Shaping a nanobody against a Robiginitomaculum toxin

The target is a toxin from Robiginitomaculum sp., or possibly one domain of it: MVLNLKISDYAKSQIKGIADYGRKHWGELQSDEYVNDLFGVLEMLQQYPNAGRLFEYDWAHFVNEKIYLFPNNSHQIFYLVSENAVEIIAIGGSWQLPENVLP

The starting binder is a nanobody: DVQLVESGGGLVQAGGSLGLSCAASGTIAKYNEMGWYRQAPGKQREMVATSNTSGYIDYADSAKGRFTISRDNAKNTVYLQMNSLKPEDTAVYYCNYEPLGGAAAGAEYWGQGTQVTVSS

Folding the sequences together gives this model.
């Protein structure tokens, strides 16, 4: 069963930032390849929504939802899983603290 | 660059149906979102329905159950089937395209709009 892929507005802006950074530093072709590979990972999460691990904060309570985290090379992908969709809620650099990547 | 060609608007009586079509051409990002927005006189433009290349569809509450968005990824074309039309659906309907990658990531492209008029 393949879930739909929802991308939040916040995550869309982060993907734009990744694409912009790549164009500036590596050129358009390599940036496009990186972003296409990133979407390939997002599509894999549609097929295997449990591939990520549950995300936890040491000092914070999130009472609301189970947030999943999947690492991908230089980035980390935060997402929710519902009955009908995988929702990408944030994407940030793997060097960043999760609380600085999440909305 | 990207160009949007809209078609399918017109005049219809309440209870009737119309289909809208929007084809995107030019440099089209592999991953994108397309959809339909509308603007009635004196009102702000509002989302009607959107569809992304990965299968997610979103509808405004006013459209649920009456309107169906579909897309043909091979043709970069999005369709809106509007059934059970009401006078409140009268508006200019705009096609929207948002690339999610590529040089234009995050840009918004809009069609010229097509008038839909529903008479009582």
């Amino acid at each position: 069963m393949v879930l739909n892929l929802k991308i939040s507005d916040y995550a869309k802006s982060q993907i734009k930032g990744i694409a912009d950074y790549g164009r500036k530093h590596w050129g358009e072709l390599q940036s496009d390849e990186y972003v296409n590979d990133l979407f390939g990972v997002l599509e894999m999460l549609q097929q295997y929504p449990n591939a990520g691990r549950l995300f936890e904060y040491d000092w914070a309570h999130f009472v609301n939802e189970k947030i999943y985290l999947f690492p991908n090379n230089s980035h980390q992908i935060f997402y929710l899983v519902s009955e009908n969709a995988v929702e990408i809620i944030a994407i940030g650099g793997s060097w960043q603290l999760p609380e600085n990547v999440l909305p | 660059d990207v160009q949007l060609v809209e078609s399918g608007g017109g005049l219809v009586q309440a209870g009737g149906s119309l289909g809208l079509s929007c084809a995107a051409s030019g440099t089209i990002a592999k991953y994108n979102e397309m959809g339909w927005y509308r603007q009635a006189p004196g009102k702000q433009r509002e989302m009607v329905a959107t569809s992304n290349t990965s299968g997610y569809i979103d509808y405004a509450d006013s459209a649920k159950g009456r309107f169906t968005i579909s897309r043909d990824n091979a043709k970069n074309t999005v369709y809106l089937q509007m059934n059970s039309l009401k006078p409140e659906d009268t508006a200019v309907y705009y096609c929207n395209y948002e690339p999610l990658g590529g040089a234009a990531a995050g840009a918004e492209y809009w069609g010229q709009g097509t008038q839909v008029t529903v008479s009582s």

The site spans a strand around target L5 and helices bearing target K12, R23, F39 and E43. Binder Y31 and E33 lie in the CDR1 loop, positions 52 to 57 in CDR2, and 98 to 106 in CDR3, numbered sequentially rather than by an antibody scheme. All structures here are computed, so every effect on binding is a prediction, not a measurement. Each candidate changes the parent sequence, the best design so far, and is compared with it.

1. What follows from Y31F, I57T and A105V? Binder Y31 packs against target F39 and E43, hydrogen-bonding to the latter; I57 has no steady contact, and A105 grazes target K16 and A19. The combination is predicted to be advantageous and becomes the parent sequence. F31 loses the hydrogen bond, but V105 packs on K16 and A19 and takes over binder A103's backbone bond to target R23. Binder E98 gains a salt bridge to K16. Fuller helix contact may explain the gain, though no change is isolated.

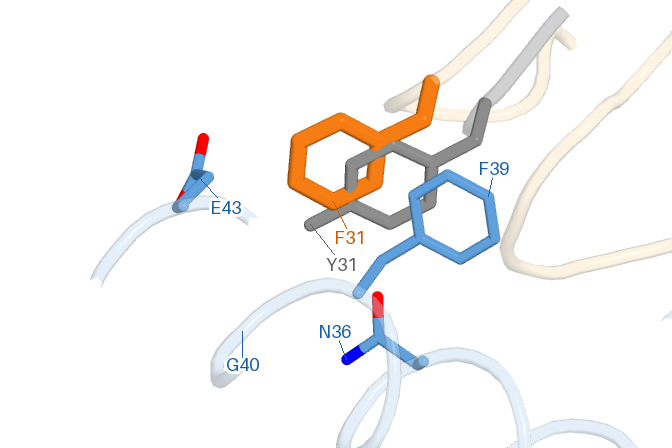
Y31F beside target F39 and E43, with the old side chain gray, the new one orange and target residues blue. Only one of the repeated predictions is pictured each time, with dashes for its possible hydrogen bonds; the text goes by what most predictions agree on, which may be fewer bonds.

2. How do Y56M, A103N and V105Q fare? Binder Y56 rests on target N4, K6 and A85 and hydrogen-bonds to K6, A103 brushes target D32, and V105 lies against target K16 and A19. The candidate is far less likely to bind, by the model. No reliable pose emerges, perhaps because flexible methionine cannot replace a flat ring on the strand.

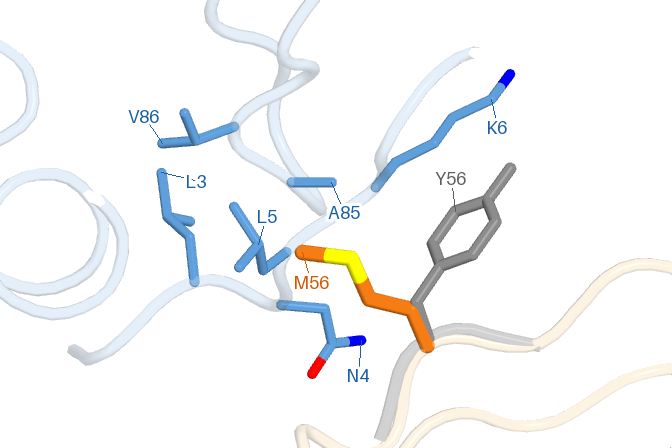
Y56M overlaid on the parent's pose, near target N4, K6 and A85.

3. What about Y56Q with E98Y and G102F? Besides Y56 on the strand, these alter binder E98, paired with target K12 and K16, and G102, lightly touching target D32, V35 and N36. The result is computed to be strongly unfavorable. The model cannot place this binder with confidence; the missing ring, lost charge and added bulk are all possible causes.

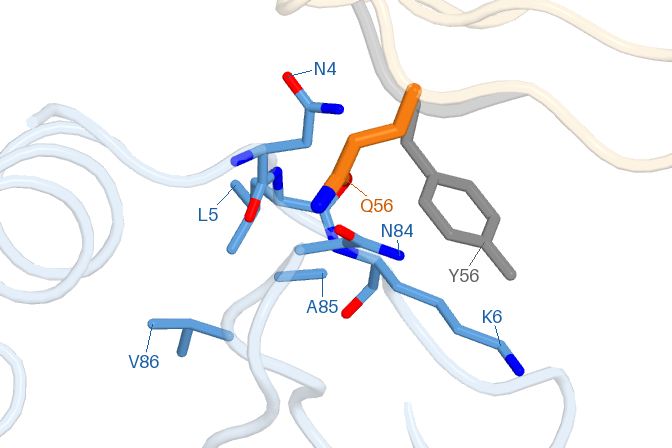
Y56Q overlaid on the parent's pose, near target N4, K6 and A85.

4. Where do E33Q and L100V lead? Binder E33 forms a salt bridge with target K12, while L100 packs against K12 and target F39. The pair is predicted to be very damaging, leaving the pose uncertain. Glutamine lacks the charge and valine has less reach, so both may loosen the hold on K12.

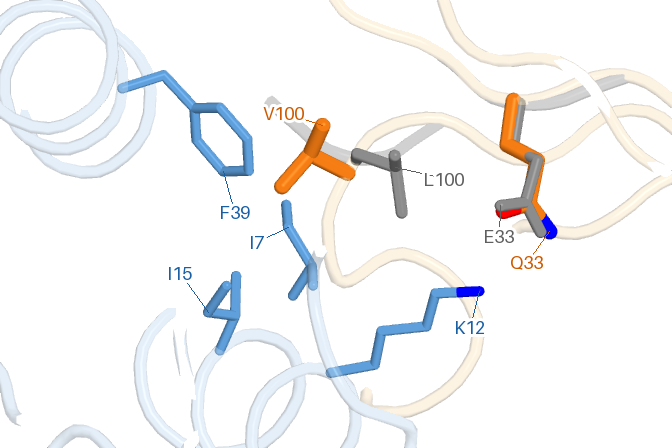
E33Q and L100V overlaid on the parent's pose, around target K12 and F39.

5. What happens with L100T, G102R and G106D? Binder L100 contacts target K12 and F39, G102 skims the helix around target N36, and G106 just reaches target K16. Binding becomes much less likely, by the model, and no dependable pose appears. Threonine offers less nonpolar surface, and replacing two glycines may restrict the loop.

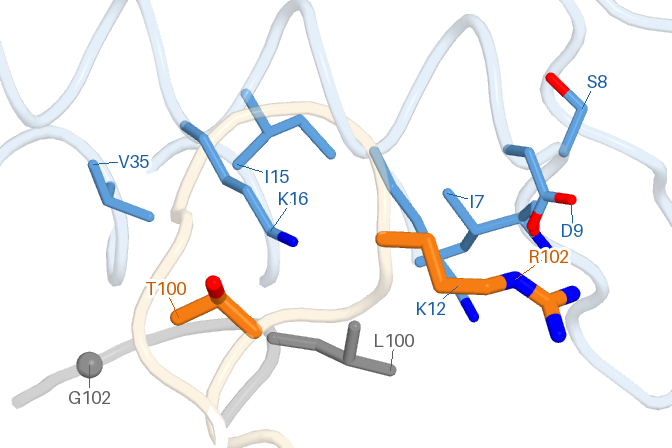
L100T and G102R overlaid on the parent's pose, near target K12, K16 and V35.

6. And F31L with S54T? Binder F31 lies on target F39 and E43; S54 touches target N4 and L5 and hydrogen-bonds to the L5 backbone. Together they are predicted to be very harmful. L31 keeps only F39 and T54 only L5, while binder E98 and V105 lose target K16, and V105 also loses target A19. These scattered losses suggest a shifted fit.

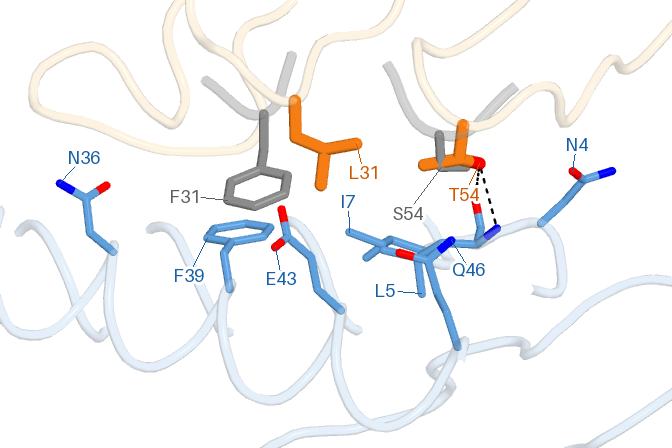
F31L and S54T among target L5, F39 and E43.

7. What do S54L and V105A do? Binder S54 bonds to the backbone of target L5, and V105 engages target K16, A19 and R23. This pair is computed to be favorable and is carried forward. L54 makes a backbone-to-backbone hydrogen bond with L5, bonds to target Q46 through its backbone, and packs on L5, Q46 and target F39. Binder A103 regains R23 and meets target E28, although E98 loses K16. Leucine plausibly helps by bridging strand and helix.

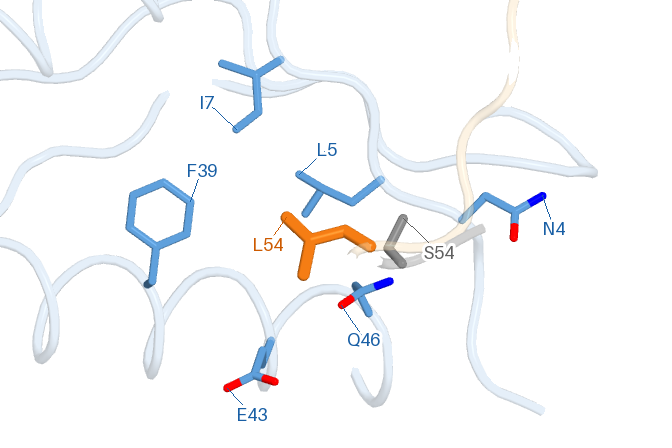
S54L beside target L5, F39 and Q46.

8. How does the model judge F31H and L54S? Binder F31 covers target F39 and E43, and L54 spans target L5, F39 and Q46. It finds the candidate far less likely to bind. H31 keeps F39 and hydrogen-bonds to target N36, but S54 holds only L5. Binder A103 loses target R23 and E28. New bonds from binder E98 to target K16 and G102 to target D32 apparently cannot compensate.

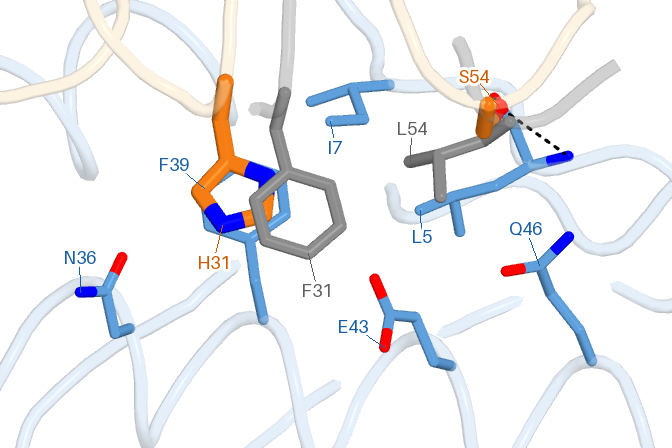
F31H and L54S among target L5, N36, F39 and Q46.

9. What comes of F31Y and P99V? Binder F31 sits against target F39 and E43, while P99 has no lasting target contact. The changes are predicted to be highly advantageous, giving a new parent sequence. Y31 recovers the E43 hydrogen bond and touches target N36. In CDR3, E98 now packs on target K12, A103 on target R23, and the G102 backbone bonds to N36. V99 makes no steady contact, but removing proline may let the loop settle; its share cannot be separated from tyrosine's.

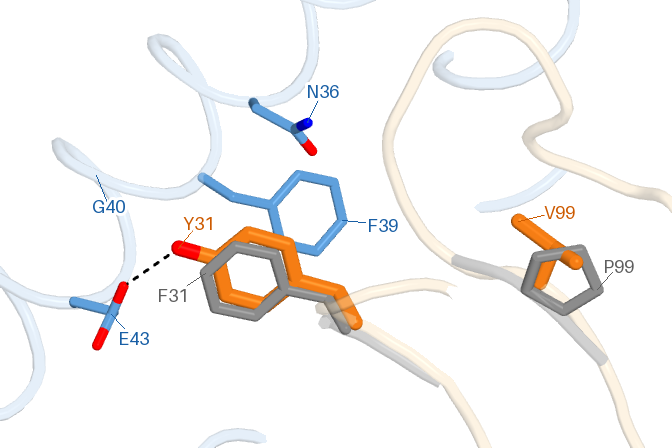
F31Y and P99V, shown with target N36, F39 and E43.

10. Now, what of Y31F, Y56M and L100Y? Binder Y31 bonds to target E43, Y56 covers target N4, L5, K6 and A85, and L100 touches target K12 and F39. The trio is computed to be strongly unfavorable, with no trustworthy pose. Earlier parents accommodated F31, so suspicion falls more on the other two changes.

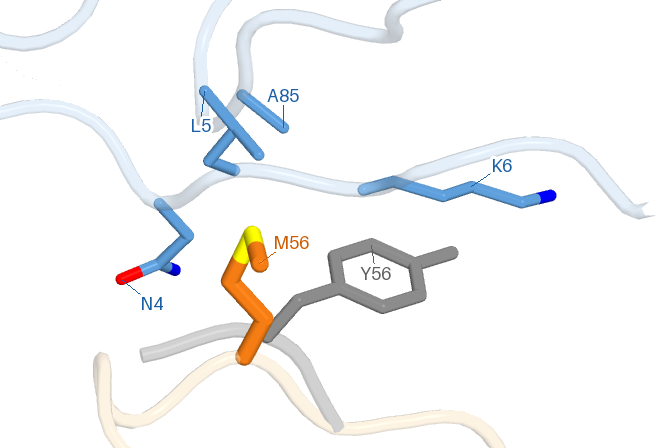
Y56M overlaid on the parent's pose, beside target N4, L5, K6 and A85.

11. What is the effect of L100W and G102N? Binder L100 packs on target K12 and F39, and the G102 backbone bonds to target N36. They are predicted to be harmful. W100 keeps both contacts and adds target I7, while N102 meets target D32 in place of the N36 bond. Binder Y31, E98 and A105 each lose packing, suggesting that the added bulk displaces neighbors.

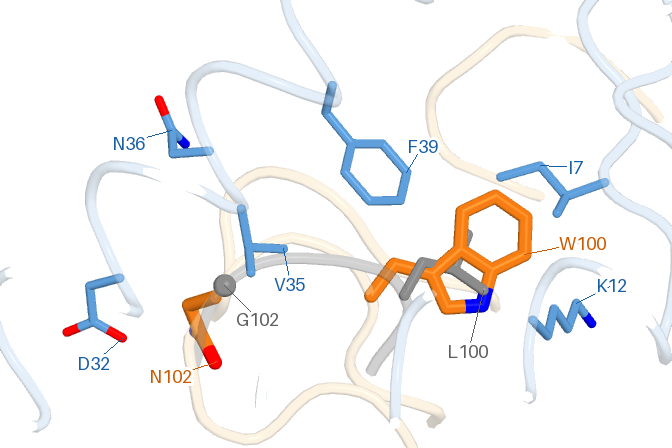
L100W and G102N among target I7, K12, D32 and F39.

12. Where do Y31I, Y56F and E98K leave the design? Binder Y31 contacts target N36, F39 and E43, Y56 lines the strand, and E98 pairs with target K12. It is much less likely to bind, by the model, and its placement is unresolved. Lysine facing lysine suggests repulsion, though both tyrosine changes could contribute.

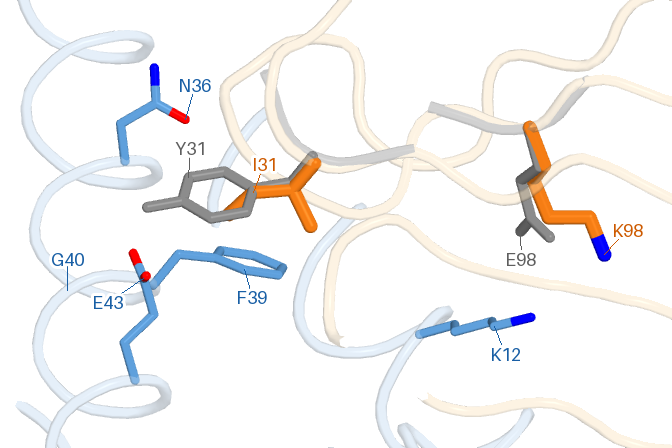
Y31I and E98K overlaid on the parent's pose, near target K12, F39 and E43.

13. What do G101Y and A105Q bring? Binder G101 grazes target V35, N36 and F39, and A105 packs on target I15. The pair is predicted to be severely damaging. Y101 packs on all three helix residues and bonds to the backbone of target D32; Q105 adds target K16. Yet binder Y31 and G102 lose N36, and L100 loses F39. The new ring may crowd out established contacts.

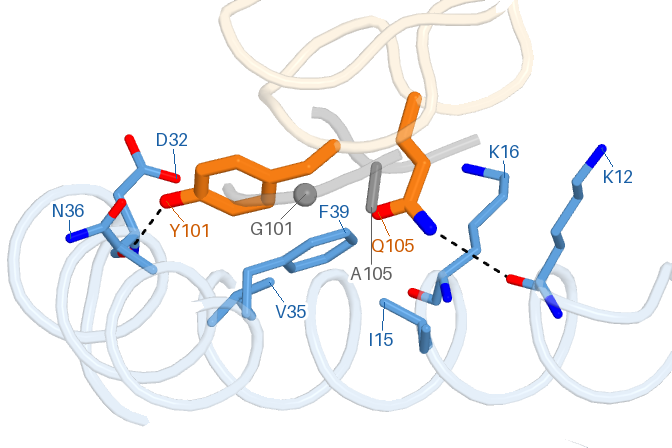
G101Y and A105Q among target I15, K16, D32 and N36.

14. How about E33P and Y56F? Binder E33 pairs with target K12, and Y56 lies along target N4 to K6. This is computed to be highly unfavorable, and the model settles on no convincing pose. Proline removes the charge and constrains the backbone, so the result says little about the tyrosine hydroxyl alone.

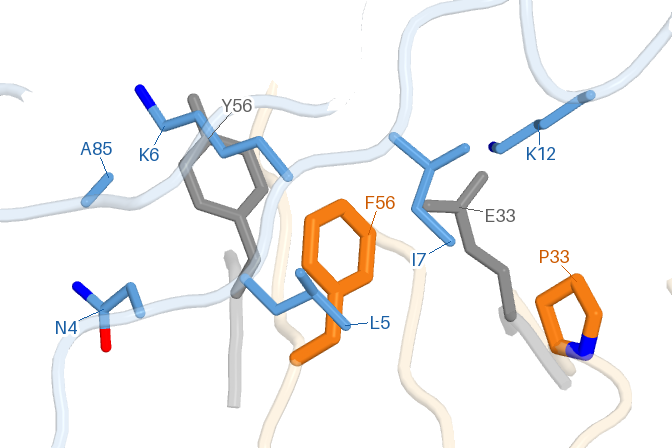
E33P and Y56F overlaid on the parent's pose, near target K6 and K12.

15. What results from Y31F, L54P and G55F? Binder Y31 bonds to target E43, L54 pairs backbones with target L5, and G55 brushes target N4. They are predicted to be very harmful, leaving no credible pose. Proline has no backbone NH to donate, and losing the adjacent glycine may further distort CDR2.

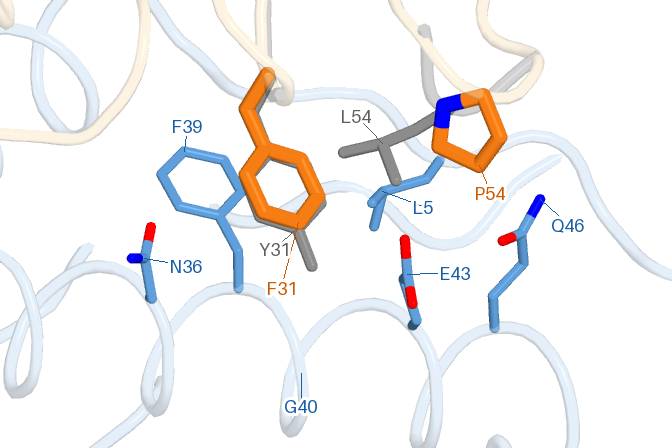
L54P and Y31F overlaid on the parent's pose, near target L5, F39 and E43.

16. What happens with Y31S and L54H? Binder Y31 touches target N36, F39 and E43; L54 touches target L5, F39, E43 and Q46. The pair is predicted to be tolerated, about level with the parent sequence, which stays. S31 retains only F39, but H54 preserves the backbone bonds to L5 and Q46 and packs on L5 and E43. Those bonds may matter more than the ring at 31.

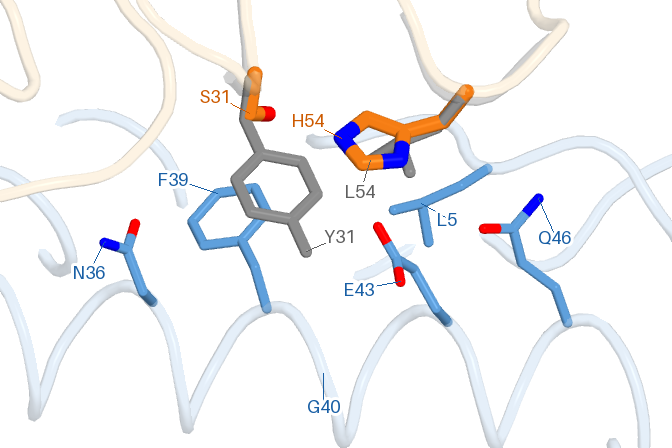
Y31S and L54H beside target L5, F39, E43 and Q46.

17. And N52D with G101T? Binder N52 hydrogen-bonds to the backbone of target L5, while G101 skims target V35, N36 and F39. By the model, binding is far less likely. T101 bonds to V35 and N36 and packs on F39, but D52 hardly reaches L5, and binder L54 loses its backbone pairing there. Aspartate lacks asparagine's hydrogen-bond donor, which may unseat CDR2.

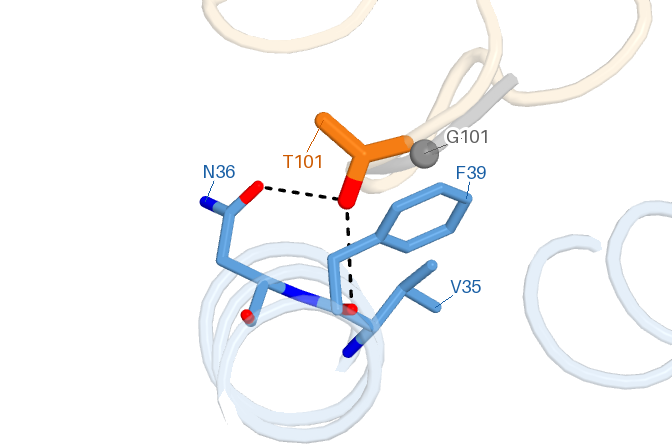
G101T beside target V35, N36 and F39.

18. How do Y31L, E33D and A103R fare? Binder Y31 bonds to target E43 and E33 to target K12. A103 nestles among target R23, E28, S31 and D32, its backbone bonding to R23 and D32. The set is predicted to be highly damaging, with no reliable pose. Aspartate may fall short of K12, and arginine may overfill alanine's niche.

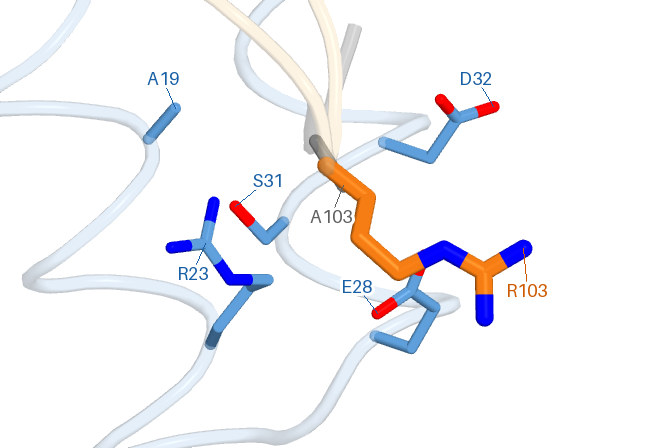
A103R overlaid on the parent's pose, among target R23, E28, S31 and D32.

19. What follows from L54S, A104S and A105P? Binder L54 bridges target L5 and the helix at F39, A104 grazes target R23, and A105 rests on target I15. The outcome is computed to be unfavorable. P105 adds target A19 and S104 still grazes R23, but S54 holds only L5. Binder Y31 and G102 lose target N36, and A103 loses packing on R23. Breaking the bridge at 54 is a plausible cause.

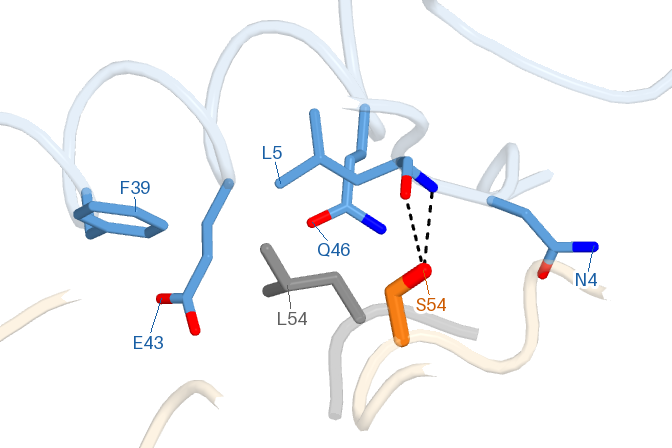
L54S beside target L5, F39, E43 and Q46.

The best design is candidate 9, which carries S54L, I57T and P99V and is predicted to be far more likely to bind than the start, with a confidently modeled interface: DVQLVESGGGLVQAGGSLGLSCAASGTIAKYNEMGWYRQAPGKQREMVATSNTLGYTDYADSAKGRFTISRDNAKNTVYLQMNSLKPEDTAVYYCNYEVLGGAAAGAEYWGQGTQVTVSS

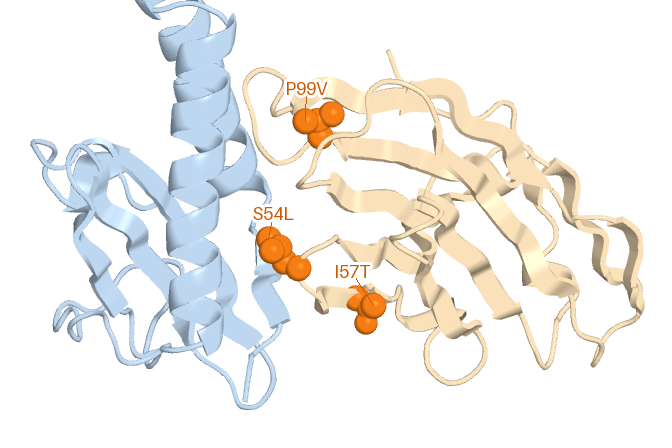
The final complex, target pale blue and binder pale orange, with side chains that differ from the start as orange spheres.

What does this target want from a binder? Since the changes come in groups, each preference is an inference. Along the target's L5 strand, the predictions favor N52 for hydrogen bonding, tyrosine at 56 for packing, and a residue at 54 that reaches the helix while keeping backbone bonds to L5 and Q46. Leucine does this, as does histidine alongside S31. Around target K12, they favor glutamates at binder 33 and 98, with leucine at 100 extending to target F39. Tyrosine at binder 31 suits target F39 and E43, but is not indispensable.

In CDR3, the predictions favor valine at 99, at least together with Y31, and a small tip: glycines at 101 and 102, and alanine at 103 against target R23 and D32. They argue against removing the charges facing K12, replacing Y56, putting serine, threonine or proline at 54, and enlarging the tip, even where a bigger side chain makes new contacts.